The target was a TfoX C-terminal domain-containing protein from Sphaerotilaceae.

Target sequence: MHSDVVSAGWQGLGPRSREQLAAIGIDTPDRLRSCDAFDAYARIKARWPGASRNLVYALLGAQEGRDWRDIARERRTEVLLRLDAMGLAPR

Starting nanobody, numbered sequentially along the chain: QVQLQESGGGLVQPGGSLRLSCAASGSISSDDSIGWYRQAPGKQREPVAISAPGGRLLYAEPVKGRFTISRDNAQNKVYLQMNSLKPEDTAVYYCWLYDRAELRQSWGQGTQVTVSS

The predicted pose of the binder on its target:
């Protein structure tokens, strides 16, 4: 939960999330910063169906250098609309 | 792979209207989502209006009642009618297609909409 590695461009992304991202080619901070968070989530979700929607917020948070909980509070409607449009609507 | 080209952007005064068009290079499947995103300077690209499978129309809250998305299936085009435009609508507007079967997004190059006095 409290890893110093999180502050090196991977804020809010734990070891499992980082492994999943690496598996789809997102294995550096630059690649994480430049990727489409929703595309990354869709590809991870397709390979690991149990992936949580919180991963989307964590990806956006890491890209912006912000706590994912702030992202979830401020961008929830936008994120849910896009996930709905991608066929990844919440349960 | 479908290619998307937007047109119809421009400079307009507050309260004005514009109609954006998006031409697709191939047929758009009924299982695809297609629509419009926008990106204002210094902001993240955000959804605006999307035509989703099953005839569902999804609108971002700031544009509800002012923007209307529509399709012309015979011409493989999607339109965004933007009425009552406000300065905060200033952005580059992108056509977006999501092929759910292939997990593939397609983006247009964008068209600038500027709402200014």
């Amino acid at each position: 939960m409290h890893s110093d590695v999180v502050s090196a461009g991977w804020q809010g992304l734990g070891p499992r999330s980082r492994e999943q991202l690496a598996a789809i080619g997102i294995d550096t901070p630059d690649r994480l910063r430049s990727c489409d968070a929703f595309d990354a989530y869709a590809r991870i979700k397709a390979r690991w169906p149990g992936a949580s929607r919180n991963l989307v917020y964590a990806l956006l948070g890491a890209q912006e250098g912000r706590d994912w909980r702030d992202i979830a509070r401020e961008r929830r409607t936008e994120v849910l609309l896009r996930l709905d449009a991608m066929g990844l609507a919440p349960r | 792979q479908v290619q998307l080209q937007e047109s119809g952007g421009g400079l307009v005064q507050p309260g004005g209207s514009l109609r954006l068009s998006c031409a697709a290079s191939g047929s758009i499947s009924s299982d695809d989502s297609i629509g419009w995103y926008r990106q204002a300077p210094g902001k993240q690209r955000e959804p605006v209006a999307i035509s989703a499978p099953g005839g569902r129309l999804l609108y971002a809250e700031p544009v509800k009642g002012r923007f209307t998305i529509s399709r012309d299936n015979a011409q493989n085009k999607v339109y965004l009618q933007m009425n009552s435009l406000k300065p905060e609508d200033t952005a580059v507007y992108y056509c977006w297609l999501y092929d759910r079967a292939e997990l593939r997004q397609s983006w247009g190059q964008g068209t600038q909409v500027t709402v200014s006095s």

All structures described here were predicted, and every judgment of binding was computed from them rather than measured.

The first round introduced S33R/L103V, and this variant was predicted to bind far better than the starting design. In CDR1, S33 had hydrogen-bonded to the backbone of target A85; the longer arginine kept that bond and also lay against target M86. In CDR3, L103 had only grazed target A42 and A46, whereas valine rested on A42 and R43. Either gain could have contributed, and both replacements were carried forward.

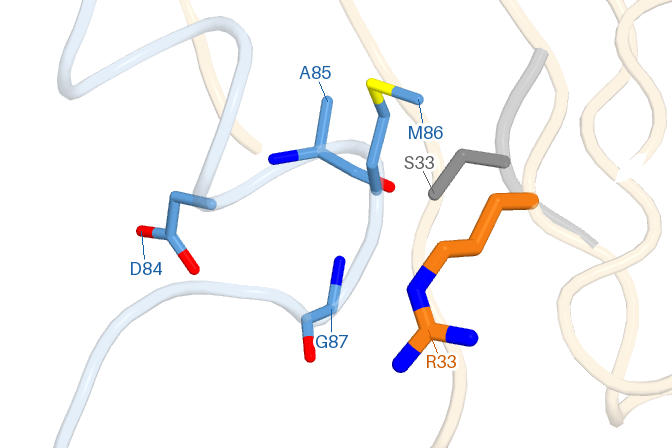
S33R beside target D84, A85, M86 and G87, with the old side chain in gray, the new one in orange and target residues in blue. Throughout, dashed lines are the polar contacts of just the one model drawn; the text follows the consensus of the predictions, so the two can differ.

In the presence of R33T/Q105Y, predicted binding appeared greatly diminished, and the pair was discarded. No reliable pose emerged. Threonine was probably too short to reach target M86 as R33 had, while the bulky tyrosine displaced a CDR3 glutamine that had hydrogen-bonded to target D36 and also touched M86. Their separate effects could not be distinguished.

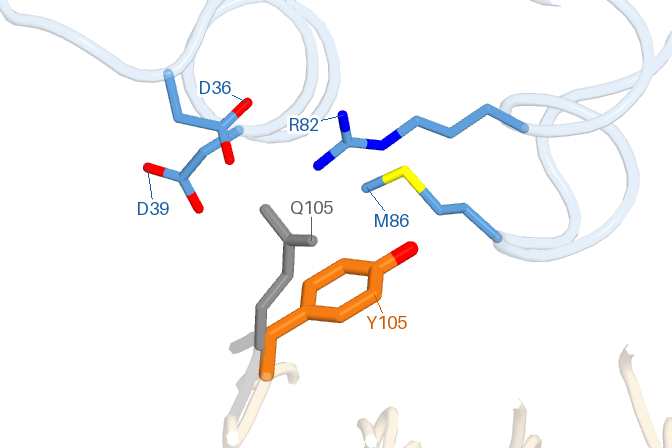
Q105Y laid onto the earlier design's pose, with target D36, D39, R82 and M86.

Once R100F/V103N was introduced into the best design so far, the predicted interaction weakened sharply, leaving no dependable model of the complex. In CDR3, R100 had hydrogen-bonded to the backbone of target M86 and G87, which a phenylalanine side chain cannot do. Asparagine, meanwhile, put a polar amide where valine had met target A42 and R43. Either change might have been responsible, and neither was kept.

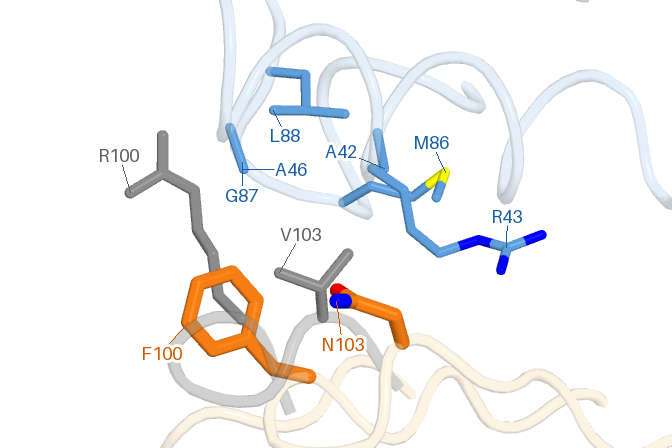
V103N and R100F with target A42, R43, A46, M86, G87 and L88.

For the L58D/W96Y variant, the interface was predicted to bind far worse, and the binder could not be placed with confidence. L58 in CDR2 had rested against target D84 and A85, so aspartate would have brought two negative charges together. In CDR3, tyrosine offered a smaller ring than W96 for covering target A85 and M86. Both were plausible liabilities, and the pair was dropped.

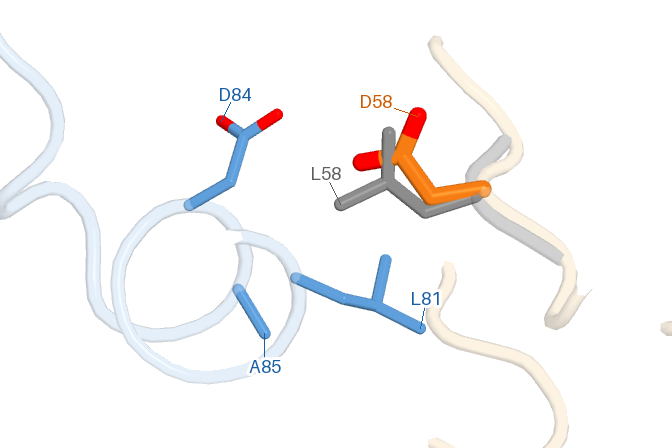
L58D laid onto the earlier design's pose, with target L81, D84 and A85.

With L58H alone, modelled binding appeared much diminished, again without a credible pose. Histidine is rigid and mostly uncharged at neutral pH, so it may have lost the fit of leucine against target D84 and A85 without offering the aspartate a compensating charge. Leucine stayed in place.

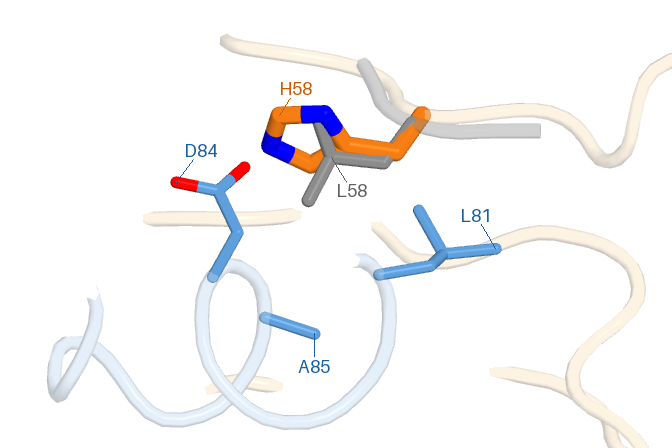
L58H with target L81, D84 and A85.

Once Y98R was introduced, the computed interaction weakened severely and no convincing arrangement of the two proteins remained. The ring of Y98 in CDR3 had lain against target M86. Methionine associates well with aromatic faces, and a flexible, charged arginine was probably a poor substitute. The replacement was rejected.

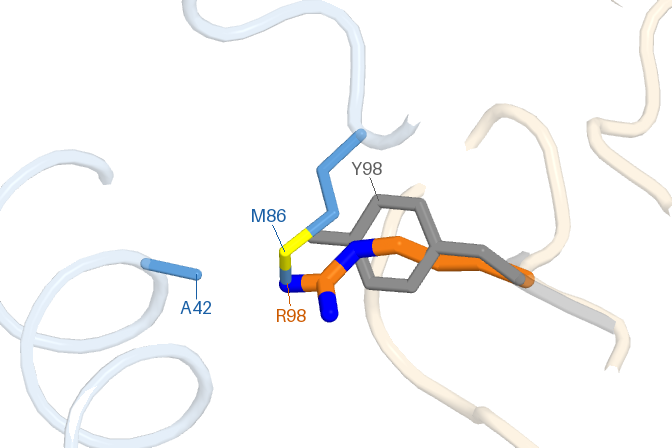
Y98R laid onto the earlier design's pose, with target A42 and M86.

The R56K variant was predicted to bind about as well as the best design so far. R56 in CDR2 had formed a salt bridge with target D84, but lysine found no lasting partner, and the binder's L58 also lost contact with target A85. That these losses cost so little suggested that this particular bridge was dispensable. With no gain, the replacement was not adopted.

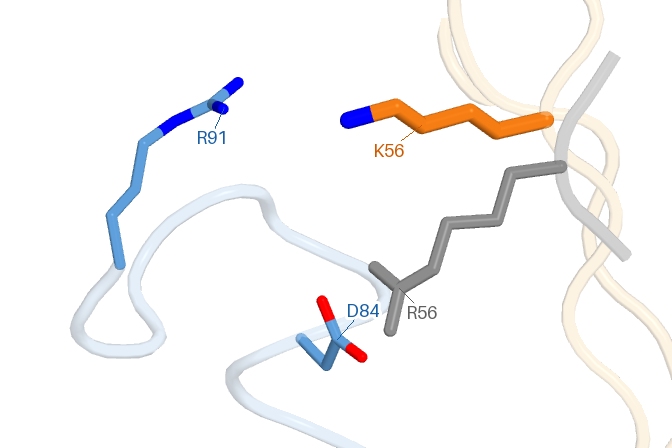
R56K with target D84 and R91.

In the presence of R100H, predicted binding appeared diminished. Arginine had touched target G87 and hydrogen-bonded to the backbone of both M86 and G87, whereas histidine made no persistent contact. The shorter side chain probably could not reach this turn at the end of the target helix, and R100 was retained.

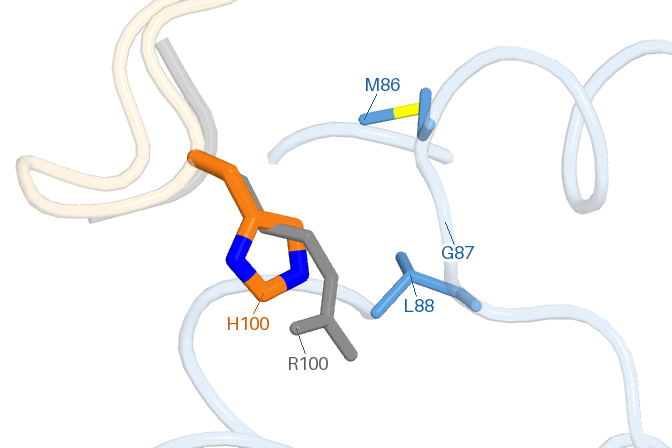
R100H with target M86, G87 and L88.

Once L58K was introduced, the predicted interaction strengthened. Where leucine had simply rested against target D84 and A85, lysine formed a salt bridge with D84, presumably helped by a reach and a full positive charge that histidine had lacked. The surrounding contacts shifted as well: the binder's R56 gave up its own bridge to D84, and R100 let go of target G87. Framework residues Q44 and P47 gained contacts with target E78 and A85, respectively, and Q105 added a backbone hydrogen bond to target D39. This variant became the best design so far.

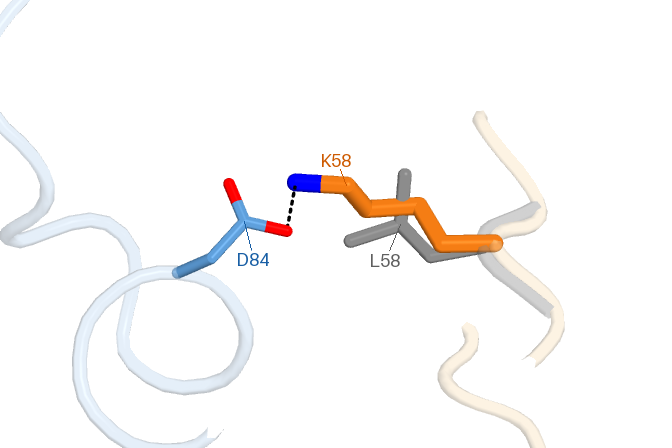
L58K with target D84, the old binder laid onto the new pose.

For the R33S variant, which restored the starting residue, the interface was predicted to bind far worse and had no trustworthy pose. By then R33 was hydrogen-bonding to the backbone of target D84 and A85 while touching M86 and G87, a span that serine could hardly cover. This single replacement showed that the design now depended on what arginine supplied, although serine had been compatible with a pose in the starting sequence. R33 was kept.

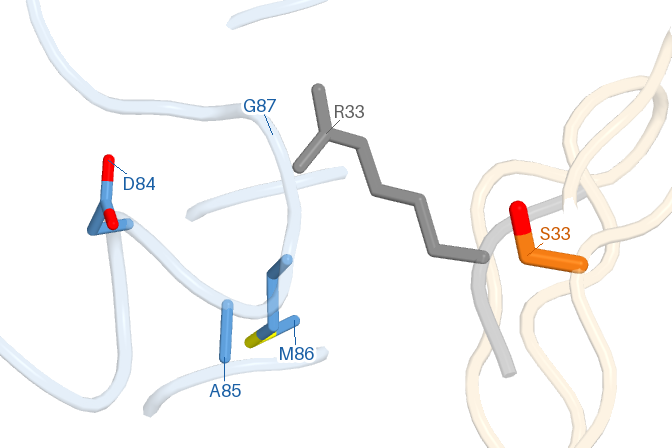
R33S with target D84, A85, M86 and G87.

With W96M, computed binding appeared greatly diminished, and the position of the binder became uncertain. Tryptophan had covered target A85 and M86. Since methionine is also hydrophobic, the result suggested that the breadth and rigidity of the indole ring mattered beyond its nonpolar character. W96 remained.

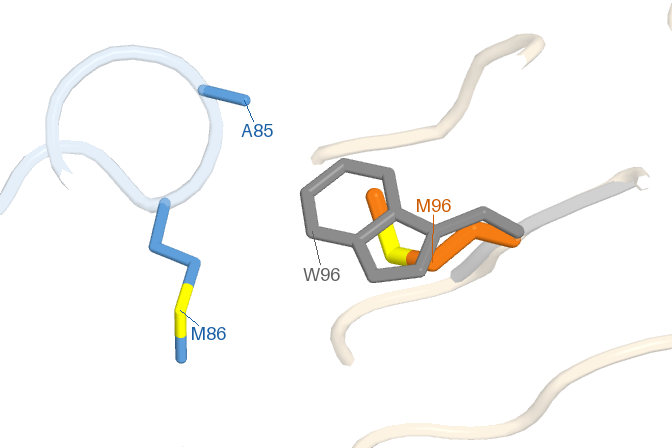
W96M laid onto the earlier design's pose, with target A85 and M86.

Once V103L returned the starting leucine to CDR3, the modelled interaction strengthened. Leucine touched the same target residues as valine, A42 and R43, so its own contacts did not explain the gain. Elsewhere, framework Y37 gained a hydrogen bond to target R82 and W107 settled against the same arginine, while P47 left target A85. The larger side chain may have seated the binder a little differently. Leucine was carried forward, and the result hinted that the first round had owed more to S33R than to L103V.

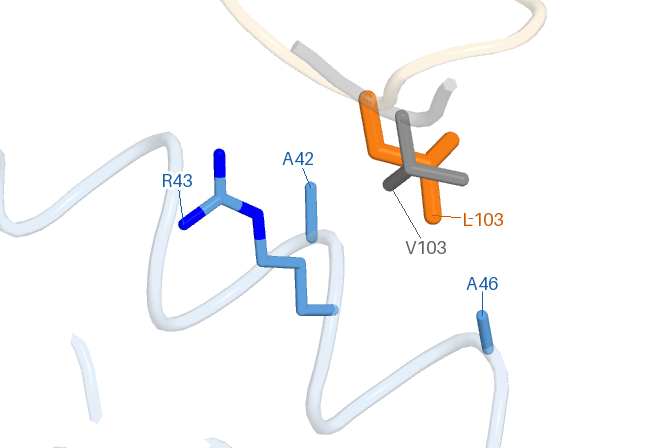
V103L with target A42, R43 and A46.

The I50K/Y98E variant was predicted to bind far worse, and no well-defined complex was obtained. I50 in CDR2 had contacted target A85, and Y98 had contacted target M86. Each replacement thus set a charge against a nonpolar side chain, where shedding water would probably have been costly. The loss could not be assigned to either one, and both were discarded.

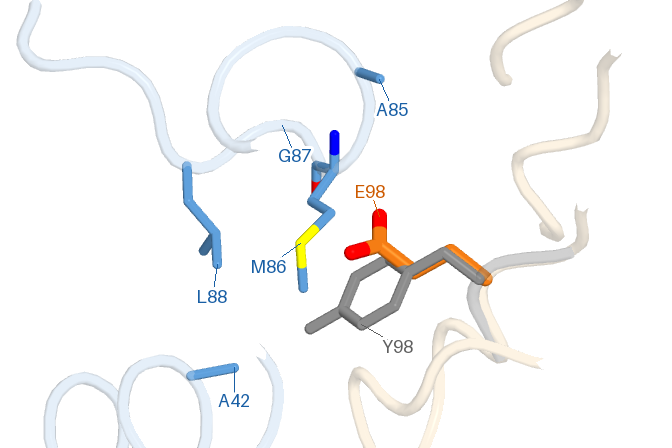
Y98E laid onto the earlier design's pose, with target A42, A85, M86, G87 and L88.

In the presence of A52K/Y98W, predicted binding appeared enhanced. Neither alanine nor lysine at position 52 in CDR2 made steady contact with the target. Tryptophan at position 98 preserved the contact of tyrosine with target M86, extended it to A42 and added a hydrogen bond to the M86 backbone, as suits a larger ring bearing an NH donor. L103 exchanged its contact with target A42 for a backbone hydrogen bond to R43, and R33 lost contact with target G87. The contacts pointed toward tryptophan, but it was never tested alone. Both replacements entered the best design so far.

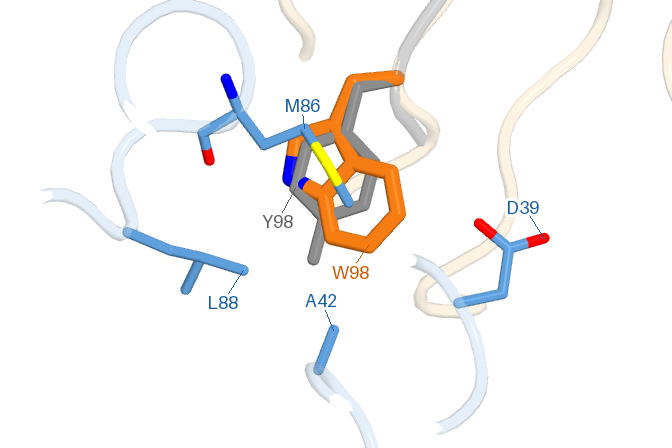
Y98W with target D39, A42, M86 and L88.

Once R33Y was introduced, the predicted interaction weakened. Tyrosine lay across target A85, M86 and G87 but made neither of the hydrogen bonds that arginine had formed with the backbone of D84 and A85. Carbonyl groups at the end of a helix lack their usual partners, and covering them probably did not make up for bonding to them. The replacement was set aside.

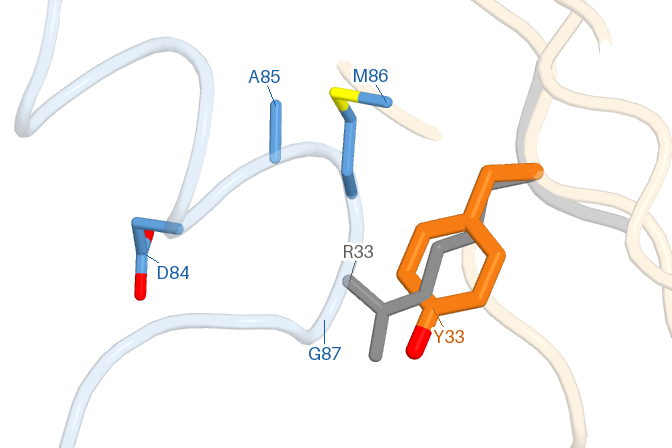
R33Y with target D84, A85, M86 and G87.

For the R33H variant, the interface was predicted to bind essentially no differently. Histidine kept the hydrogen bond to the backbone of target A85 and the contact with M86, but lost the bond to D84. The binder's K52 then engaged target D84 through both a salt bridge and a hydrogen bond to its backbone, which may have compensated. Arginine was therefore not the only workable residue here, though it was retained.

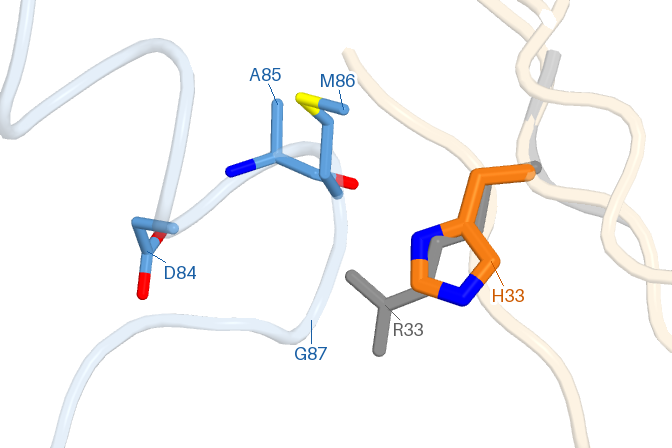
R33H with target D84, A85, M86 and G87.

With L103E, modelled binding appeared severely diminished, and no pose could be assigned with confidence. Leucine had leaned on target R43 and formed a backbone hydrogen bond with it. Although glutamate might have been expected to pair with that arginine, the result suggested that the site called for nonpolar contact, with target A42 and A46 close by. Leucine was kept.

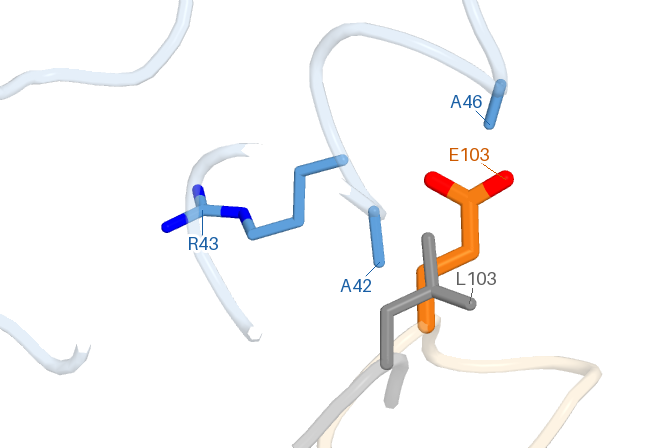
L103E with target A42, R43 and A46.

Once L103M/R104K was introduced, the predicted interaction persisted almost unaltered. Methionine lacked the backbone hydrogen bond of leucine but touched both R43 and A46 of the target. The neighboring R104 had sat near the like charge of target R43, whereas lysine only brushed target D39. These conservative changes may have been individually neutral or may have offset each other, and they were not adopted.

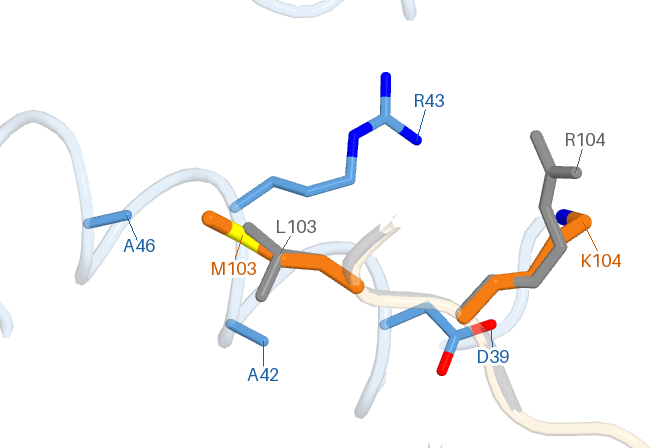
L103M and R104K with target D39, A42, R43 and A46.

The best design overall was the one obtained with A52K/Y98W, which differed from the start by S33R/A52K/L58K/Y98W. It had a confidently modelled interface and was predicted to bind far better than the starting nanobody.

Final sequence: QVQLQESGGGLVQPGGSLRLSCAASGSISSDDRIGWYRQAPGKQREPVAISKPGGRLKYAEPVKGRFTISRDNAQNKVYLQMNSLKPEDTAVYYCWLWDRAELRQSWGQGTQVTVSS

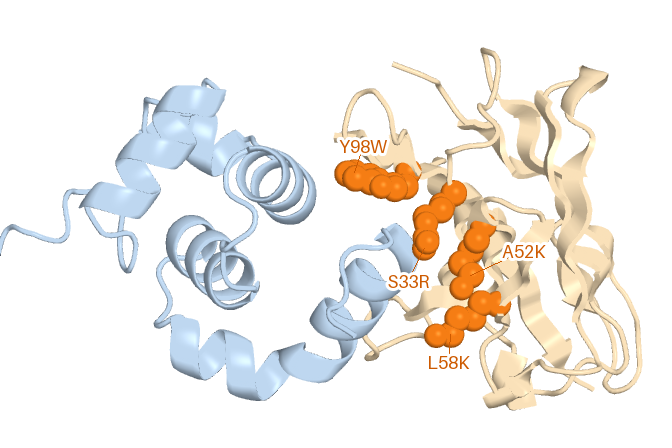
The whole final complex, with the target in pale blue, the binder in pale orange and the side chains that differ from the start as orange spheres.

Taken together, the predictions favored a binder built around the target helix running from R82 to M86. They favored large aromatic side chains over target A85 and M86, with tryptophan at binder positions 96 and 98, and I50 remained alongside A85. At position 33 they favored arginine or histidine, each of which both hydrogen-bonded to the A85 backbone and reached M86. Lysine at position 58 was the preferred partner for target D84, and position 103 suited a nonpolar side chain against target R43, with leucine ahead of valine. Around this core, binder Y37, Q105 and W107 held target R82, and Q105 also bonded to target D36 and D39, although none of these three binder residues was varied alone.

The predictions disfavored a charge at position 98 or 103, methionine in place of W96, serine or tyrosine at position 33, and histidine at position 58 or, when tested, 100. An acid at position 58, a charge at position 50 and tyrosine at position 105 were also suspect, but each was seen only alongside another replacement.